# A nanobody against a Mangrovicoccus gene transfer agent protein

The surface covered by this nanobody is mostly helical, with loops at its margins and a mixture of nonpolar and charged side chains. It belongs to a gene transfer agent family protein from Mangrovicoccus, and the sequence shown may be a single domain. Nothing here is measured: all structures and binding effects are computational predictions.

Target sequence: MLGVLLKTLDGAEEYRLRFTTNAMVAFEEETGTTVLSVVKVFDKGNEAEIRFATVRMLAWACLLDGRPGITQVEAGEVIDACGGVARVMPAIGEAIRAAFPEEPGGKTRGNGRRAGKKPASTGAA

Starting nanobody: QVQLVESGGGLVQAGGSLRLSCAASRSSSSVNIHGWYRQAPGKQRELVADIISGGNINYADSVKGRFTIARDNAKNTAYLQMNSLKPEDTAVYYCNAYRLFSFKPELWGQGTQVTVSS

The predicted pose of the binder on its target:
């Protein structure tokens, strides 16, 4: 229903990522910046400006709803168990987009089974 | 602007092999992750394999030892070699790609049918 499911590489565990209002506040309080400011930096594609601490903090904030009390270090361990930053970032991005919905015409893929390519109902690695 | 095009699906007898290809319609110099997912009728889509541009690879347990993913960076193309196919491998196979360090949506192909007859 709500949130993005993220599975460990071995399939043994599943985590729910949600960017709730409280997650956004927690992120702002810990980092001194906003989620949307971070998204703008990442979407420019300037890899030299990207900080792994920021990705861990986004994951941490997204995990709080399902795992109250999770630490930032534990969020890093979740990232590693799920295949590292590269594999976790799409799920974080989906959680961010769910919190800030955009107009329907902006998506690159359809809903449902039209071409059989809808990823929303399953956990992606 | 970029589209993914799958090819190589089809009908094959159990024990046979198929090689799927996933090509981007335009080349890209960005670091990417490519993946193959499959969805059988009435089931949820599941990861089959993925590969990061640097060569780190992950396989689902159900395909380890039978399937091999590879990437040709010059052609921006990912391949899935599927050997020792079983009827349980019957599904629509989708490729996807994600540009590393971007929160924009993943790209998905339209899918290719793989049917393994007993």
């Amino acid at each position: 229903m709500l949130g993005v499911l993220l599975k460990t590489l071995d399939g043994a565990e599943e985590y729910r990522l949600r960017f709730t209002t409280n997650a956004m506040v927690a992120f702002e309080e810990e980092t001194g910046t906003t989620v949307l400011s971070v998204v703008k930096v990442f979407d420019k594609g300037n890899e030299a400006e990207i900080r792994f601490a920021t990705v861990r903090m986004l994951a941490w904030a997204c995990l709080l709803d399902g795992r109250p009390g999770i630490t930032q270090v534990e969020a890093g361990e979740v990232i590693d168990a799920c295949g590292g930053v590269a594999r976790v970032m799409p799920a974080i991005g989906e959680a961010i987009r769910a919190a800030f919905p955009e107009e329907p015409g902006g998506k690159t893929r359809g809903n449902g089974r039209r071409a059989g390519k809808k990823p929303a109902s399953t956990g992606a690695a | 602007q970029v589209q993914l095009v799958e090819s190589g699906g089809g009908l094959v007898q159990a024990g046979g092999s198929l090689r799927l290809s996933c090509a981007a319609s335009r080349s890209s110099s960005s670091v990417n992750i490519h993946g193959w997912y499959r969805q059988a009728p009435g089931k949820q889509r599941e990861l089959v394999a993925d590969i990061i541009s640097g060569g780190n690879i992950n396989y689902a347990d159900s395909v380890k030892g039978r399937f091999t993913i590879a990437r040709d960076n010059a052609k921006n193309t990912a391949y899935l070699q599927m050997n020792s196919l079983k009827p349980e491998d019957t599904a629509v196979y989708y490729c996807n790609a994600y540009r590393l360090f971007s929160f924009k949506p993943e790209l998905w192909g339209q899918g290719t049918q793989v049917t393994v007859s007993s």

Numbering runs sequentially along each chain, without an antibody scheme. Each mutant carries swaps in the nanobody's binding loops (CDRs) and is compared with the best design so far, the current lead.

## CDR3 and CDR2 against the helices

Tyr98His/Glu106Ser versus the starting design: predicted binding is far better. The starting nanobody has no dependable placement on the target, whereas the mutant settles with His98 against the target's Pro90 and Ser106 just grazing it. A smaller ring may fit the proline better, or losing a negative charge may help; the pairing hides which. This mutant becomes the current lead.

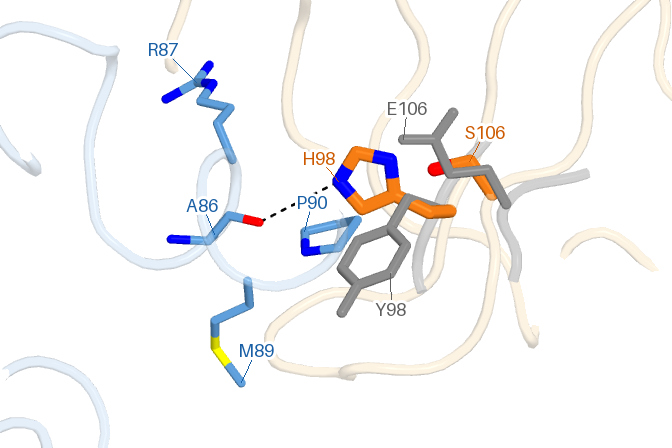
Tyr98His/Glu106Ser near target Ala86, Arg87, Met89 and Pro90, with old side chains gray, new ones orange and target residues blue. Throughout, dashed lines are the polar contacts of just the one model drawn; the description keeps to bonds found in a majority of the models.

As the predictions have it, Ile52Ala/Asn56Trp is a large loss for binding. In the current lead, Ile52 rests on the target's Arg87, and Asn56 hydrogen-bonds to it through both backbone and side chain. The mutant cannot be placed reliably. Alanine offers less surface and tryptophan lacks the small amide, so either could deprive the arginine of a partner.

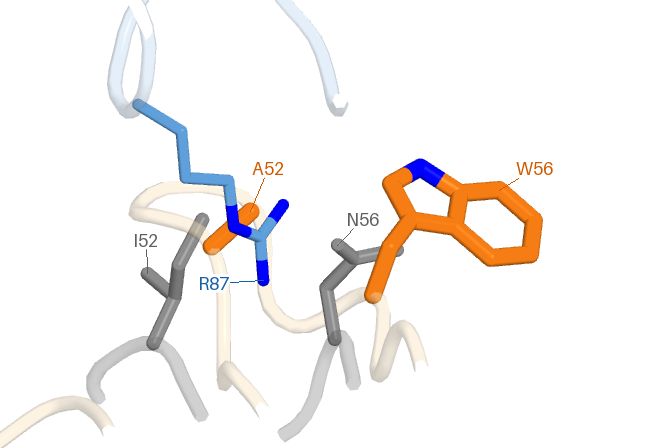
Ile52Ala/Asn56Trp laid onto the earlier design's pose, beside target Arg87.

## The tip of CDR3

As a result of Phe103Ile/Lys104Arg, predicted affinity increases. Phe103 lies among the target's Val39, Phe42, Leu58, Met89, Ile92 and Gly93. Ile103 reaches less far, keeping Val39, Phe42 and Gly93, and touches target Asp43 in place of a backbone hydrogen bond to it. Where Lys104 merely leans on Asp43, Arg104 forms a salt bridge, and its backbone joins that of Ile103 in bonding to target Arg97.

The whole nanobody also shifts. Its Leu100 gains target Val85 and its Phe101 gains Phe42 and Glu47, while its Asn58 leaves target Gly83 and Arg87 and its Asp61 leaves Leu9. The salt bridge and new packing plausibly outweigh these losses. Both swaps enter the current lead.

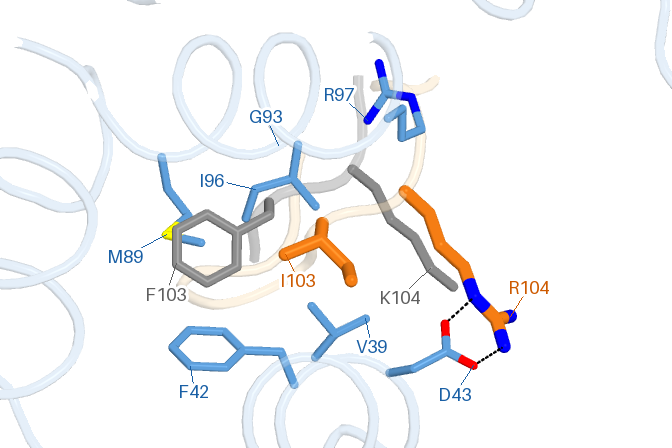
Phe103Ile/Lys104Arg among target Val39, Phe42, Asp43, Met89, Gly93, Ile96 and Arg97.

If you make Phe101Gln/Ser102Pro, modelled binding goes down sharply. Phe101 nestles among the target's Phe42, Glu47, Ile50, Phe52 and Val55, but Gln101 meets only Asp43. Pro102 lies against target Phe42 and Met89, where serine only brushes Met89. The pose moves, drawing the binder's Leu100 off target Val85 and Ala86. A polar amide probably cannot replace the ring in this largely oily patch, though proline may also distort the loop.

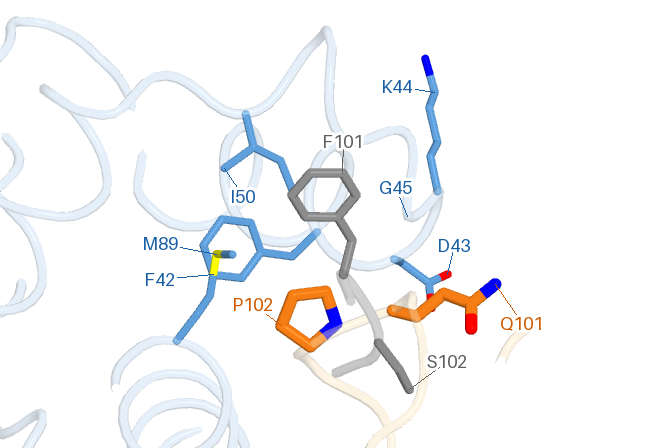
Phe101Gln/Ser102Pro with the old binder laid onto the new pose, near target Phe42, Asp43, Ile50 and Met89.

All told, the His98Tyr/Ile103Phe mutant is predicted to bind much more weakly. Tyr98 still meets the target's Pro90, and Phe103 regains Leu58, Met89 and Ile92. Yet the pose shifts, parting the binder's Ile33, Leu100 and Phe101 from target Arg87, Val85 and Phe42, respectively. Extra contact at one position can apparently come at the expense of fit elsewhere.

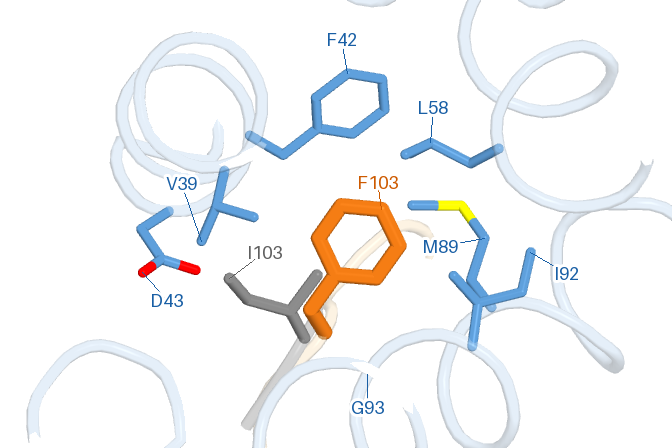
Ile103Phe among target Val39, Phe42, Leu58, Met89, Ile92 and Gly93.

Ile33Pro/Arg104Thr versus the current lead: predicted binding is far worse. Ile33, in CDR1, flanks the target's Arg87, while Arg104 pairs with Asp43; the mutant finds no credible arrangement. Threonine is short and uncharged, and proline constrains the backbone, so two separate parts of the interface may suffer at once.

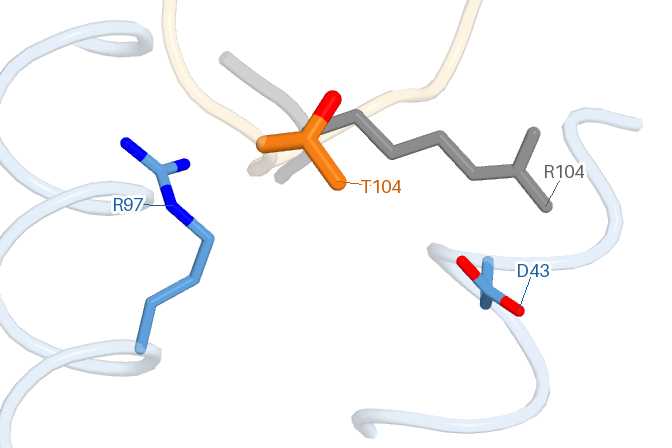
Arg104Thr laid onto the earlier design's pose, beside target Asp43 and Arg97.

By computation, Ser102Leu/Arg104Tyr is a heavy loss for binding. Ser102 only skims the target's Met89, and whether leucine fits there is unclear, since the mutant's placement is uncertain. Tyrosine, though long, has no positive charge for target Asp43, which makes the missing salt bridge a reasonable suspect.

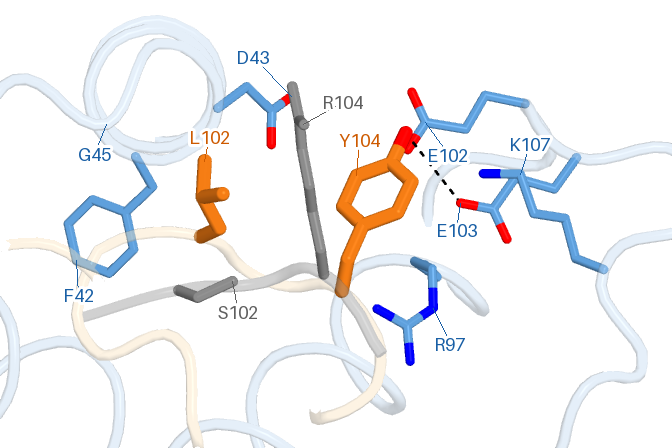
Ser102Leu/Arg104Tyr with target Phe42, Asp43, Gly45 and Arg97.

As a result of His98Tyr/Ile103Asp, expected affinity decreases steeply, and no trustworthy complex emerges. Aspartate would put a negative charge where Ile103 meets the target's nonpolar Val39 and Phe42, next to the like-charged Asp43. That looks costly, although the tyrosine replacing His98 beside target Pro90 may contribute.

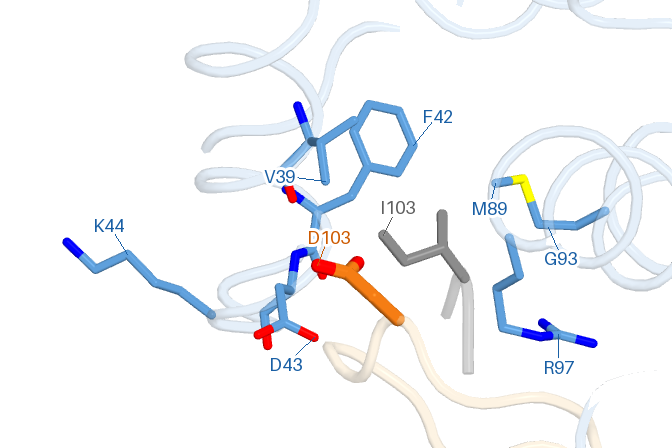
Ile103Asp laid onto the earlier design's pose, among target Val39, Phe42, Asp43, Gly93 and Arg97.

## CDR2 and the flanks of CDR3

If you make Ile52Leu, predicted binding goes up. In the current lead's pose, Ile52 of CDR2 touches only the target's Ala86, whereas Leu52 covers both Ala86 and Arg87. The two side chains are isomers, so the gain probably comes from shape: leucine branches farther from the backbone and reaches the arginine. This swap is tested alone and earns the credit itself. It joins the current lead.

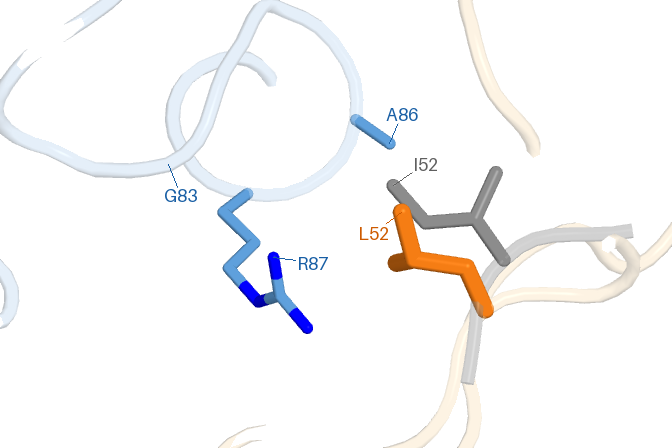
Ile52Leu beside target Gly83, Ala86 and Arg87.

All told, the Arg104Lys/Ser106Asn mutant is computed to bind far more weakly, with no settled position. Arg104 both forms a salt bridge with the target's Asp43 and hydrogen-bonds to its backbone, a double role that lysine is less suited to. However, an earlier lead docks with Lys104, so the larger asparagine replacing Ser106 at the edge of target Pro90 may matter too.

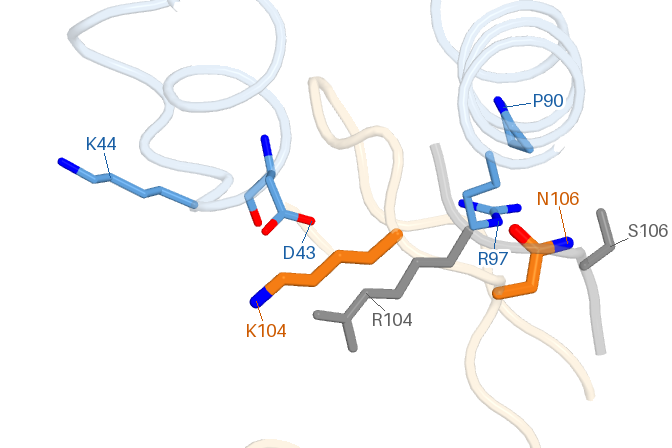
Arg104Lys/Ser106Asn with target Asp43, Lys44, Pro90 and Arg97.

Asp50Tyr/Leu100Phe versus the current lead: modelled binding is much worse. Asp50, in CDR2, forms a salt bridge with the target's Arg87, and Leu100 sits on Val85 and Ala86. With aromatic rings at both positions, the binding mode is unresolved. Tyrosine removes the countercharge, and either ring could crowd the helix.

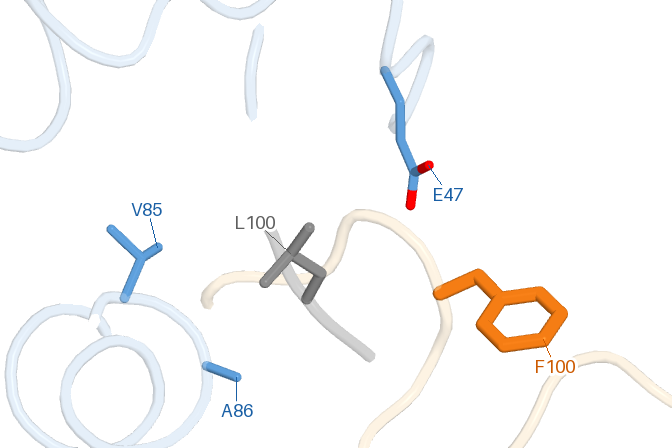
Leu100Phe laid onto the earlier design's pose, near target Glu47, Val85 and Ala86.

On the predicted evidence, Asp50Glu/Asn58Ser is a major loss for binding, and the mutant's orientation is uncertain. Glutamate keeps the charge of Asp50 but adds a methylene, which may misalign the salt bridge to target Arg87. Serine, meanwhile, may fall short of target Leu9, which Asn58 touches. Conserving charge is not enough in this pair.

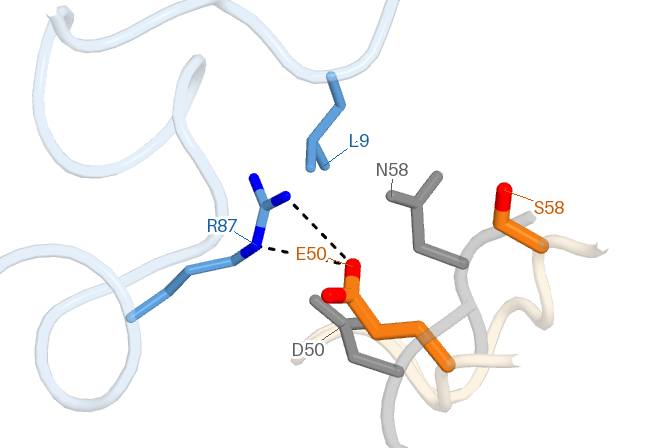
Asp50Glu/Asn58Ser beside target Leu9 and Arg87.

As a result of Asn56Ser/His98Leu, computed affinity drops greatly, leaving no convincing fit. Serine may be too short to reproduce the hydrogen bond from Asn56 to the target's Arg87, and leucine cannot offer the flat face that His98 presents to Pro90.

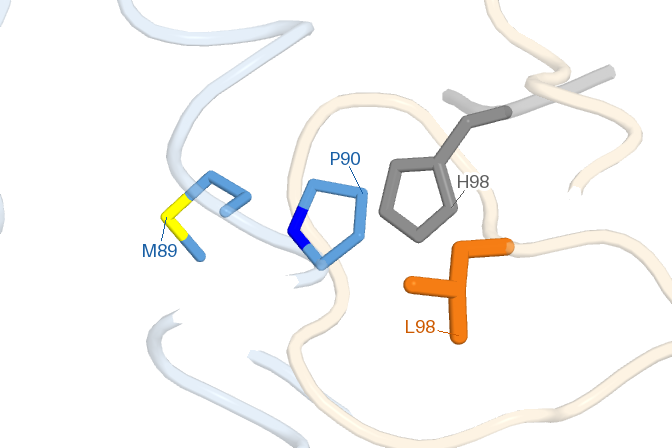
His98Leu beside target Met89 and Pro90.

If you make Asp50Ser/Ile103Ser, predicted binding falls a long way, and the nanobody no longer docks with any certainty. One swap removes the charge facing the target's Arg87; the other removes the hydrocarbon against Val39 and Phe42. Small polar serine probably fills neither role.

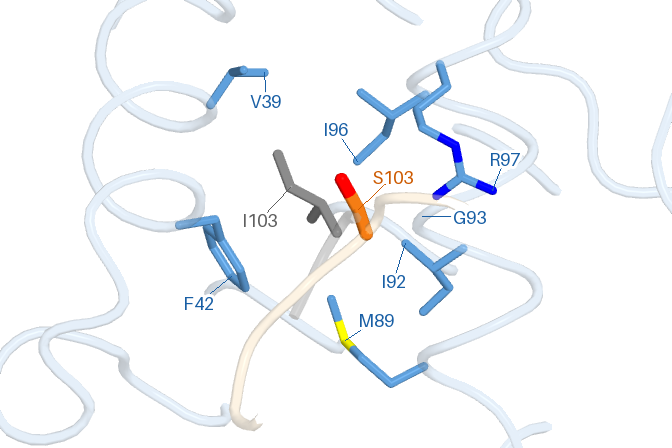
Ile103Ser laid onto the earlier design's pose, among target Val39, Phe42, Met89 and Gly93.

## CDR1 and the neighboring loops

All told, the Asn32Ser/His34Met mutant is predicted to bind more strongly. Neither original CDR1 residue makes lasting contact with the target. Afterward, Ser32 lightly touches target Ala86 and Met34 still makes none. These contacts do not explain the gain, which might reflect support for the nanobody's own loops. Both swaps pass into the current lead.

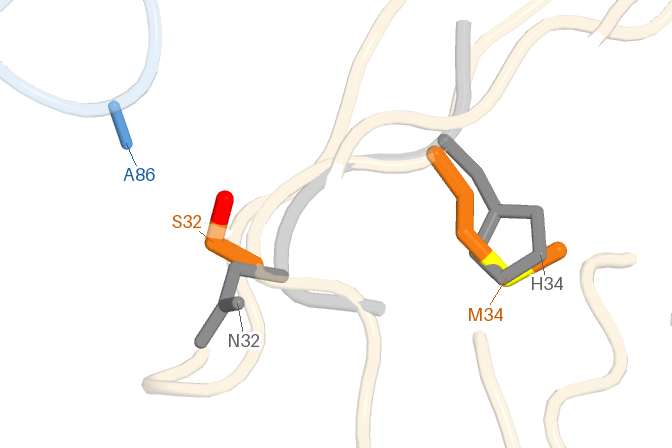
Asn32Ser/His34Met near target Ala86.

Asn56Asp/His98Val versus the current lead: expected binding is far worse, with no dependable structure for the complex. Aspartate might seem a natural partner for the target's Arg87, but Asn56 already hydrogen-bonds to it and the binder's Asp50 supplies a countercharge. Valine also removes the ring beside target Pro90, so the acid cannot be judged alone.

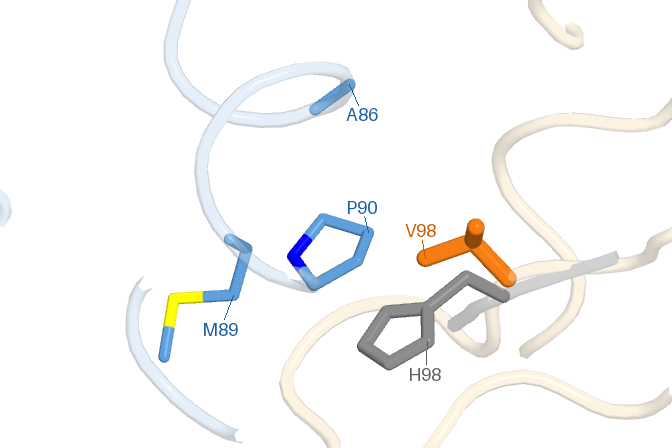
His98Val laid onto the earlier design's pose, near target Ala86, Met89 and Pro90.

In the modelling, Asp50Asn/Ser102Lys is a severe loss for binding, and the mutant's position is undetermined. Asparagine keeps roughly the shape of Asp50 but not the charge that pairs with target Arg87. Lysine adds length and positive charge where Ser102 just reaches target Met89. Either change could be responsible.

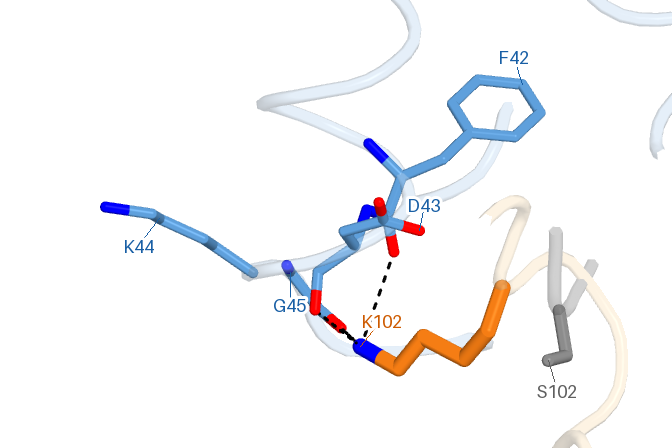
Ser102Lys with target Phe42, Asp43, Lys44 and Gly45.

As a result of Ser32Ala/Leu100Val, predicted affinity decreases markedly. Ala32 grazes the target's Ala86 just as serine does. Val100, however, gives up the hold of Leu100 on target Val85 and Ala86 and touches Glu47 instead. The shorter side chain at position 100 seems the likelier cause, although the swaps are not separated.

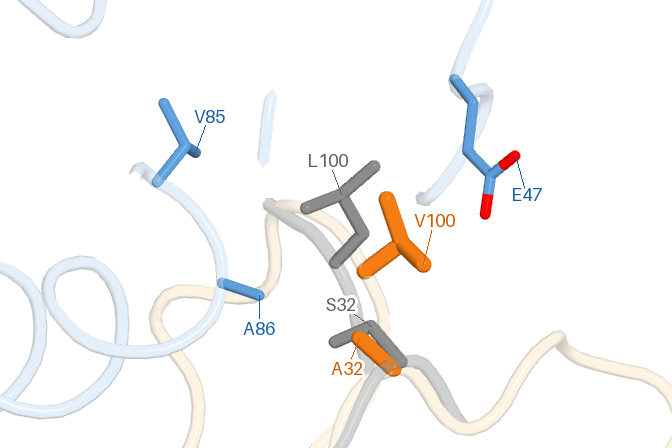
Ser32Ala/Leu100Val near target Glu47, Val85 and Ala86.

## What this target wants

The best design carries Asn32Ser/His34Met/Ile52Leu/Tyr98His/Phe103Ile/Lys104Arg/Glu106Ser. It has a confidently modelled interface and is predicted to bind far better than the start.

Final nanobody: QVQLVESGGGLVQAGGSLRLSCAASRSSSSVSIMGWYRQAPGKQRELVADILSGGNINYADSVKGRFTIARDNAKNTAYLQMNSLKPEDTAVYYCNAHRLFSIRPSLWGQGTQVTVSS

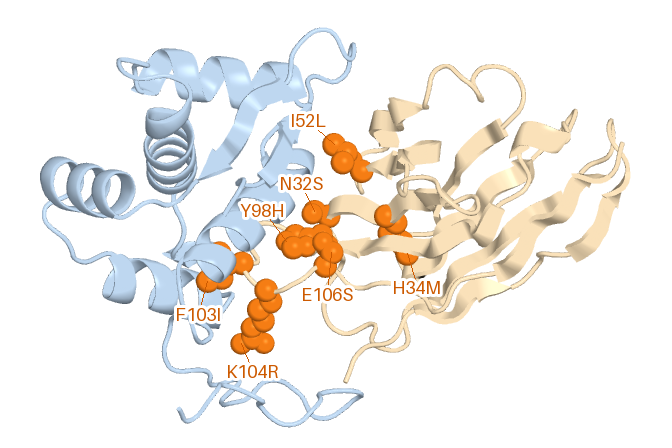
The whole final complex, with the target pale blue, the binder pale orange and side chains that differ from the start as orange spheres.

The predictions favor nonpolar packing by CDR3, braced by a salt bridge on either side. Around the target's Arg87, they favor a short acid at binder position 50, an amide at 56, and aliphatic cover from Ile33 and Leu52. At the target's Asp43, they favor arginine at binder position 104, whose backbone also bonds to target Arg97.

Between these charged pairs, the favored binder places Phe101 in the target's patch of Phe42, Ile50, Phe52 and Val55, with Ile103 against Val39 and Phe42, Leu100 on Val85 and Ala86, and His98 on Pro90. It keeps small serines at its own positions 32, 102 and 106, and carries Met34 for no evident interface reason.

The predictions argue against polar residues at binder positions 101 and 103, against removing the charge at 50 or 104, and against resizing the side chains at 50, 98 or 100. These warnings all come from paired swaps, so each is an inference. Even chemically conservative replacements deserve caution, because this surface appears sensitive to length and branching as well as to charge.